# Designing a minibinder for a 2Fe-2S ferredoxin

The target is a 2Fe-2S ferredoxin from Granulibacter bethesdensis.

Target sequence: MFPRSSRNKKGRTLRIRERERMPVAIFVNAAGARQEVDVPNGVNLVEAAIDKGVQELAAICGGYLQCATCHVFVEEDFLNRLPPRSVDEDSMLDSTAEPRRENSRLACQIVMNDTLTGIVVHMPDRQM

Starting binder: PVEEMLRLARRHPRFFAEEPIGRSMLYMARQAAVEPDPERRRQMEEYVARNMAKVERKLREWLRRN

Backbone model:
């Protein structure tokens, strides 16, 4: 982590490329169609999906960890970058319509950061 | 099924407050009861209905422990 300011002694303005500042998540539906969704840092995948109209996700509770209808399978490259499942998330994964797998997560518990850009999540055939 | 879940929650308030599946199903049943959009309400009702047997099983297990 680099918490230090990037301003140098000459007061040069920090140049930030717009593309490098907009993380993306890739939602793959059961038919294999891919949809790239811009997800700002600090935003969970359900919030972004609702905003961009990813209807396959359902997310009936709105992403408050009160239902199991935002179930996704996370591609292996990103599994170790996610925080561990909480006790509540782990319990809720036992109630998903498509049976949970080792790479199952609830999308509302995936909060975007720079290490997760490009994350690929596969939406199961049904959320209910 | 929403009415049935709500009745079950009134009879077993601790289970529905403490166990994750109980909290989830009580929340969804309450939301279904006040959801104005017919399609969203139907989805919530279906979700509750699909989980009724699991709730009843988990409740029986919980009652044996408590």

All structures and outcomes here are model predictions, untested by experiment.

## Mutant 1

Q: Binder Lys54, in helix 4, hydrogen-bonds to target Ser95 and the Asp94 backbone. How does changing Lys54 to Leu affect binding?

A: Predicted binding is tighter, making this the best design so far. Leucine packs against both residues, suggesting that nonpolar contact serves better here than lysine's hydrogen bonds.

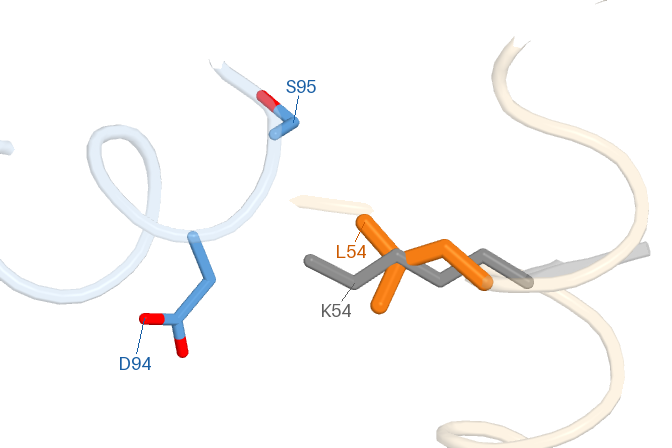
Lys54 to Leu beside target Asp94 and Ser95, with the old side chain gray, the new orange and target residues blue. These views use one predicted model apiece and draw its polar contacts as dashes; the discussion ignores those that don't recur across predictions.

## Mutant 2

Q: Arg23 (helix 3) forms a salt bridge with target Asp88; Arg50 (helix 4) contacts target Ser95, Ala97 and Met128. Are Arg23 to Ala and Arg50 to Leu together affinity-enhancing or affinity-reducing?

A: They are expected to reduce affinity and are dropped. Ala23 only grazes target Gln66, and Leu50 keeps just Met128. Losing the salt bridge or Arg50's backbone hydrogen bond could be responsible.

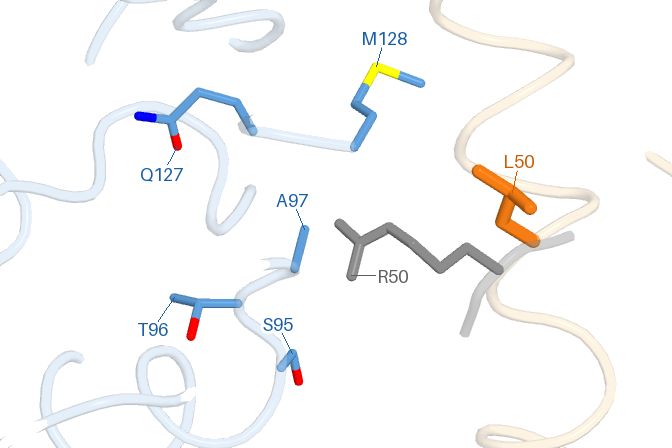
Arg50 to Leu near target Ser95, Ala97 and Met128.

## Mutant 3

Q: Tyr27 (helix 3) rests on target Gln66, and Leu54 on target Asp94 and Ser95. Do Tyr27 to Asn and Leu54 to Tyr make the binder stick better?

A: No, modelled binding worsens, so neither stays. Asn27 hardly reaches Gln66, and Tyr54 touches only Ser95. Reduced packing at either site may explain it.

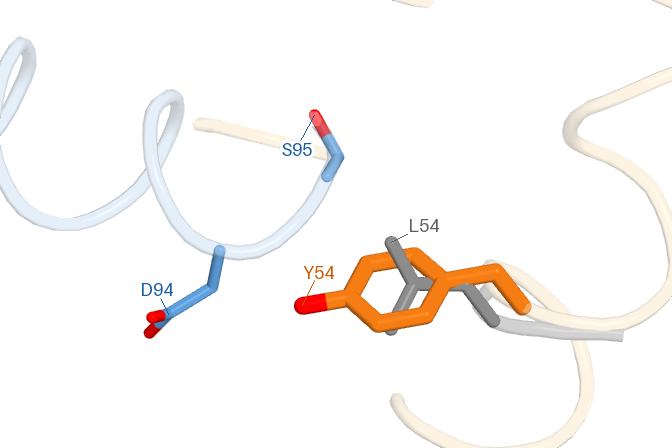
Leu54 to Tyr beside target Asp94 and Ser95.

## Mutant 4

Q: In helix 4, Arg40 hydrogen-bonds to the target's Ile60 backbone, and Asn51 brushes target Ser95. Do Arg40 to Asn and Asn51 to His improve complementarity?

A: No, predicted binding is far worse, and both are discarded. The binder finds no reliable placement, leaving the cause unclear.

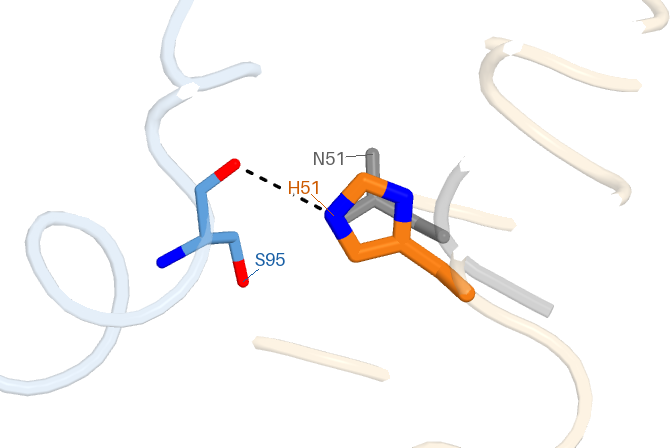
Asn51 to His beside target Ser95.

## Mutant 5

Q: In helix 3, Pro20 packs against target Asp88, Ser91 and Met92, while Ser24 touches Met92 and hydrogen-bonds to the target's Gln66 backbone. How does the mutant with Pro20 to Asp and Ser24 to Tyr bind?

A: It is predicted to bind much more weakly, with no trustworthy docking, and is set aside. Aspartate may repel Asp88, or tyrosine may overfill serine's space.

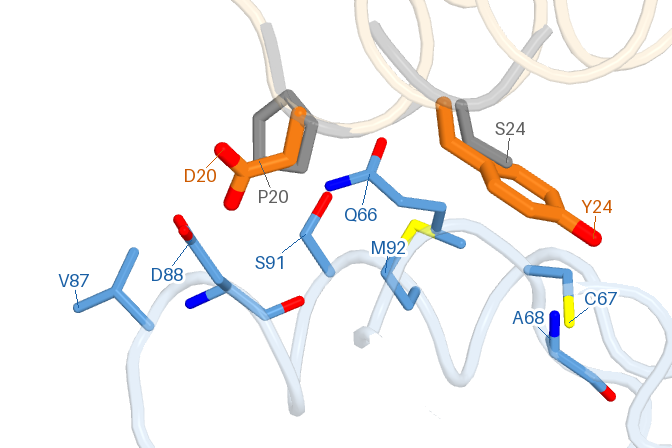
Pro20 to Asp and Ser24 to Tyr, overlaid on the earlier pose, near target Gln66, Asp88, Ser91 and Met92.

## Mutant 6

Q: Arg11 (helix 1) has no lasting target contact; Arg40 bonds to the target's Ile60 backbone. Should Arg11 to Glu and Arg40 to Leu raise or lower affinity?

A: Expected affinity rises greatly, and both carry forward. Glu11 makes no steady contact, Leu40 skims Ile60, and binder Met44 gains target Met128. These small shifts hardly explain the gain; reduced positive charge might contribute.

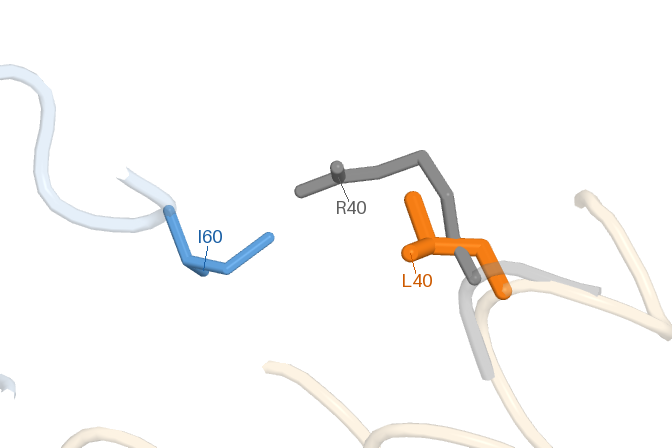
Arg40 to Leu near target Ile60, with the old binder overlaid on the new pose.

## Mutant 7

Q: Tyr47 (helix 4) hydrogen-bonds to the backbone of target Ala68 and Ser95 and packs against Thr69 and Met128. Leu54 covers target Asp94 and Ser95. Do Tyr47 to Phe and Leu54 to His help binding?

A: No, computed binding is far worse, and neither is kept. Placement becomes uncertain; losing tyrosine's hydroxyl or leucine's nonpolar surface could be the cause.

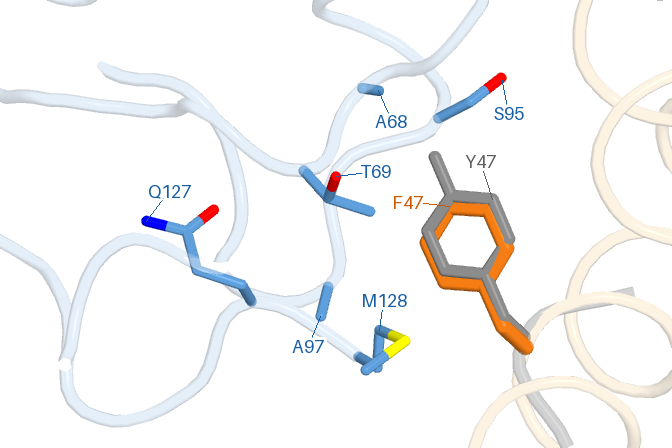
Tyr47 to Phe among target Ala68, Thr69, Ser95 and Met128.

## Mutant 8

Q: Neither Glu19, in a loop, nor Arg30, in helix 3, steadily touches the target. Do Glu19 to Asp and Arg30 to Leu improve the fit?

A: Yes, predicted binding improves, giving a new best design so far. Neither new residue holds a target contact, and binder Leu40 replaces Met44 against target Met128. The contacts offer no clear explanation.

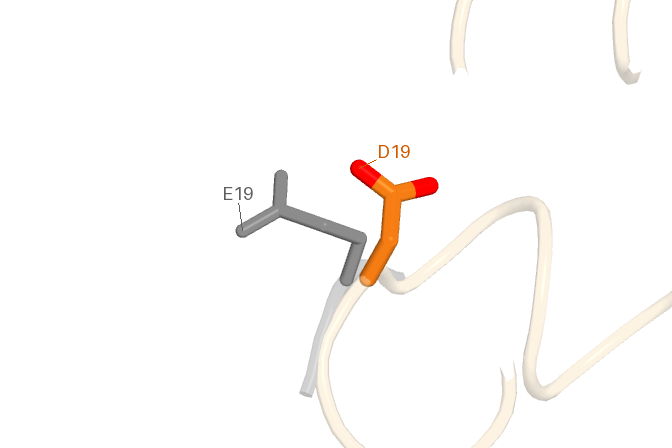
Glu19 to Asp, with no target residue close enough to draw.

## Mutant 9

Q: Tyr47 hydrogen-bonds to target Ser95 and also touches Thr69 and Met128; its neighbor Val48 has no steady target contact. How do Tyr47 to Phe and Val48 to Ile affect binding?

A: Modelled binding is about the same, so neither is adopted. Phe47 retains Thr69 and Met128, while Ile48 stays out of contact. The hydroxyl seems dispensable here, which casts suspicion on His54 in mutant 7, though the backgrounds differ.

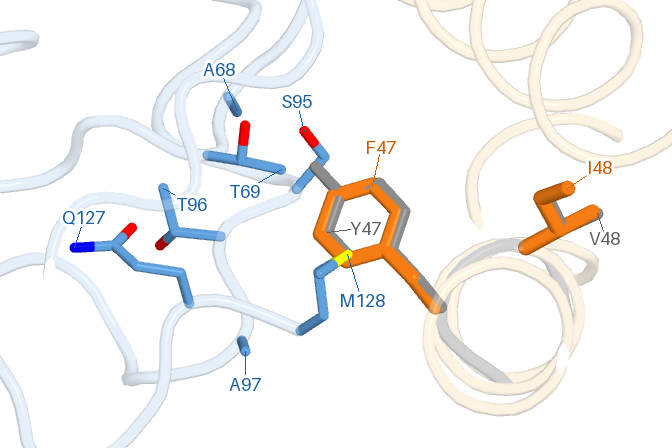
Tyr47 to Phe and Val48 to Ile near target Thr69, Ser95 and Met128.

## Mutant 10

Q: Tyr27 lies against target Ile60, Cys61 and Gln66. Arg50 bonds to the target's Met128 backbone, near the like-charged Arg126. Are Tyr27 to Glu and Arg50 to Asp enhancing or reducing?

A: They are expected to reduce affinity sharply and are rejected. Glu27 scarcely meets Gln66, and Asp50 loses steady contact. Both acids may be too short or too polar to replace the lost contacts.

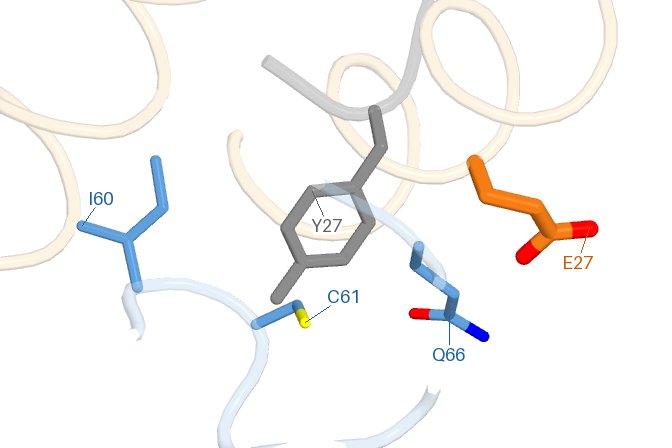
Tyr27 to Glu beside target Ile60, Cys61 and Gln66.

## Mutant 11

Q: Leu6 (helix 1) has no regular target contact, and Tyr27 covers target Ile60, Cys61 and Gln66. Do Leu6 to Arg and Tyr27 to Phe strengthen binding?

A: Yes, in the prediction, and this becomes the best design so far. Phe27 adds target Cys67, while Arg6 remains off the interface. A purely nonpolar ring may suit this patch, although neither mutation is tried alone.

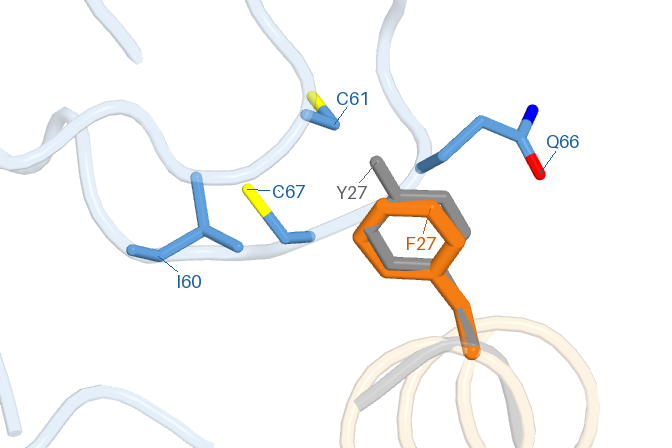
Tyr27 to Phe against target Ile60, Cys61, Gln66 and Cys67.

## Mutant 12

Q: Phe27 packs against target Ile60, Cys61, Gln66 and Cys67; Tyr47 bonds to target Ser95 and touches Met128. Do Phe27 to Tyr and Tyr47 to Trp improve complementarity?

A: No, predicted binding falls steeply, and both are dropped. Tyr27 loses Ile60 and Cys67. Trp47 touches more residues but forms no hydrogen bonds, and its bulk may displace binder Leu40 and Asn51, which lose contacts.

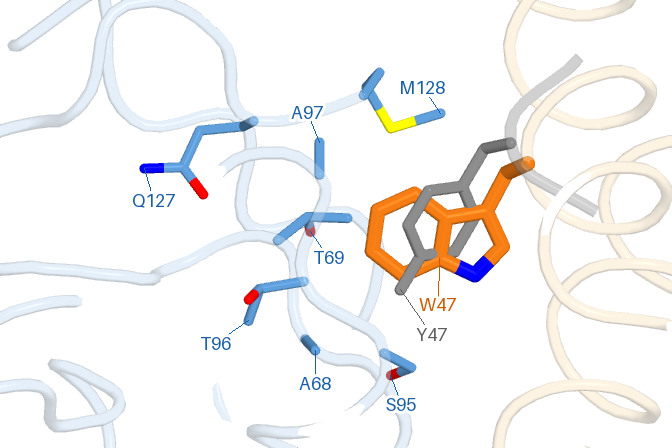
Tyr47 to Trp among target Ala68, Thr69, Ser95, Thr96 and Met128.

## Mutant 13

Q: Ile21 (helix 3) rests on target Ser91 and Met92, and Tyr47 on target Ser95 and Met128. How does the mutant with Ile21 to Met and Tyr47 to Ala bind?

A: Far more weakly, the model predicts, so it is discarded. No dependable complex emerges. Removing the ring probably leaves a cavity, though Met21 may share the blame.

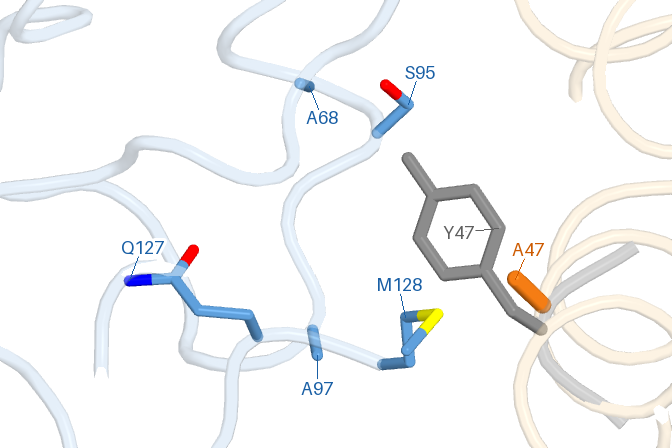
Tyr47 to Ala, overlaid on the earlier pose, near target Ser95 and Met128.

## Mutant 14

Q: Met28 (helix 3) packs against target Ile60, Cys67, Thr69 and Met128, the last also touched by binder Leu40. Should Met28 to Lys and Leu40 to Met raise or lower affinity?

A: Expected affinity drops greatly, and neither stays. The binding arrangement is unresolved, but burying lysine's charge in this largely nonpolar patch is a plausible cause.

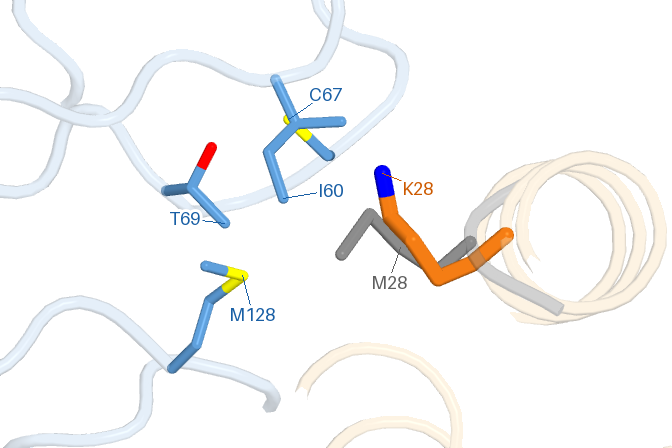
Met28 to Lys among target Ile60, Cys67, Thr69 and Met128.

## Mutant 15

Q: Met28 spans target Ile60, Cys67, Thr69 and Met128, while Leu30 makes no steady contact. Do Met28 to Leu and Leu30 to Glu make the binder stick better?

A: No, computed binding worsens, and the pair is set aside. Glu30 stays off the target, and Leu28 keeps only Ile60 and Cys67, suggesting that methionine's reach matters.

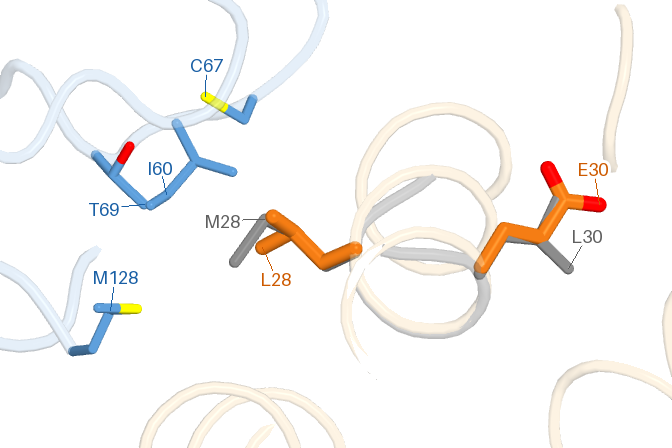
Met28 to Leu and Leu30 to Glu, with target Ile60, Cys67, Thr69 and Met128.

## Mutant 16

Q: Gln31 (helix 3) touches target Ile60; Arg50 bonds to the target's Met128 backbone near Arg126. Do Gln31 to Glu and Arg50 to Gln improve the fit?

A: No, predicted binding is roughly unchanged, and neither is adopted. Glu31 still touches Ile60, and Gln50 hydrogen-bonds to Arg126. Relief from charge repulsion may offset the lost backbone bond.

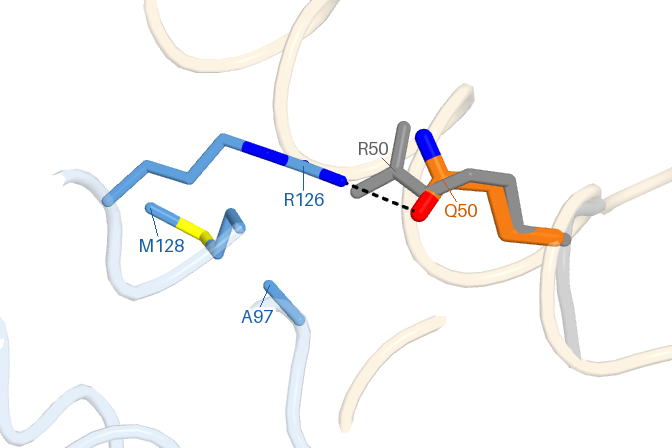
Arg50 to Gln near target Ala97, Arg126 and Met128.

## Mutant 17

Q: Leu54 packs against target Asp94 and Ser95. How does changing Leu54 to Arg affect binding?

A: Modelled binding is much weaker, so leucine stays. Arginine bonds to the Asp94 backbone, but binder Tyr47 and Asn51 each lose a hydrogen bond to Ser95. As with lysine, a long charged chain seems a poor substitute for compact packing.

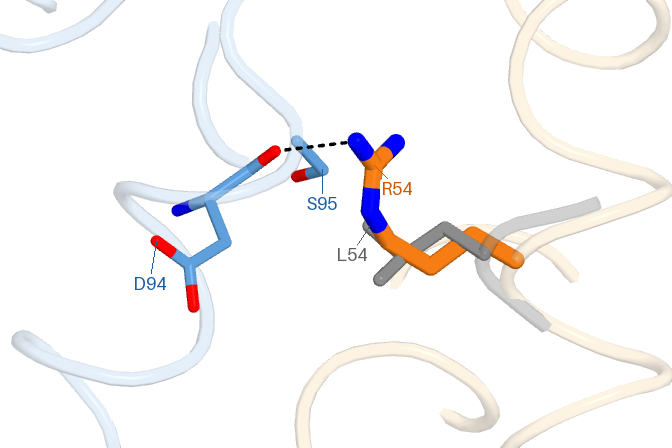
Leu54 to Arg beside target Asp94 and Ser95.

## Mutant 18

Q: Pro20 sits against target Asp88, Ser91 and Met92, and Met28 against target Ile60, Cys67, Thr69 and Met128. Are Pro20 to Arg and Met28 to Leu enhancing or reducing?

A: They are expected to be strongly reducing and are rejected. Arg20 pairs with Asp88 and bonds to the target's Leu65 backbone, but binder Arg23 loses its salt bridge. Leu28 again misses Thr69 and Met128. The new polar contacts apparently cannot repay these losses.

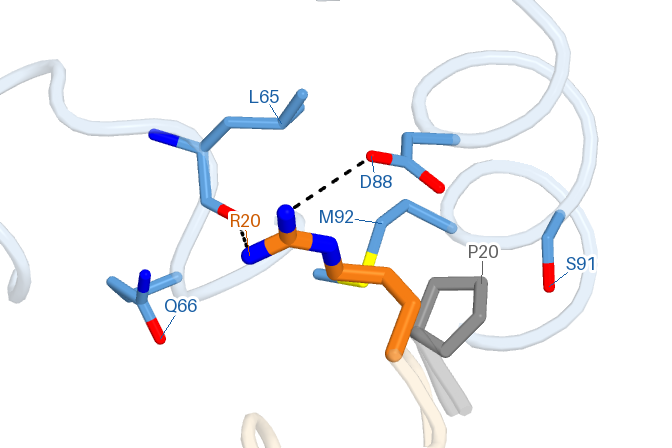
Pro20 to Arg near target Leu65, Asp88, Ser91 and Met92.

## What the target wants

The best design overall is mutant 11, predicted to bind far better than the start. It carries Leu6 to Arg, Arg11 to Glu, Glu19 to Asp, Tyr27 to Phe, Arg30 to Leu, Arg40 to Leu and Lys54 to Leu.

Final binder: PVEEMRRLAREHPRFFAEDPIGRSMLFMALQAAVEPDPELRRQMEEYVARNMALVERKLREWLRRN

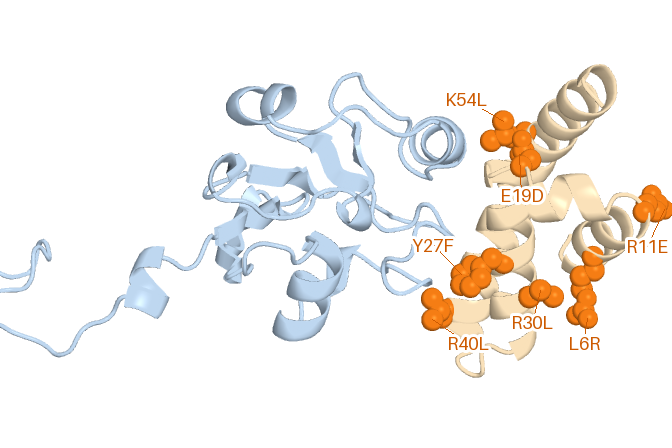
The final complex, with the target pale blue, the binder pale orange and mutated side chains as orange spheres.

On binder helix 3, the predictions favor nonpolar Phe27 and long, flexible Met28 over the target's Ile60 and Cys67. Pro20 and Ile21 cover target Ser91 and Met92, while Arg23 pairs with Asp88.

On helix 4, they favor Leu40 against target Met128, tyrosine or phenylalanine at 47, Asn51 bonded to target Ser95, and leucine at 54. Position 50 appears to accept arginine or glutamine.

The predictions argue against positive charge at 54 and, less certainly because these mutations come in pairs, against charge at 20, 27 or 28, aspartate at 50, bulk at 24, and alanine or tryptophan at 47.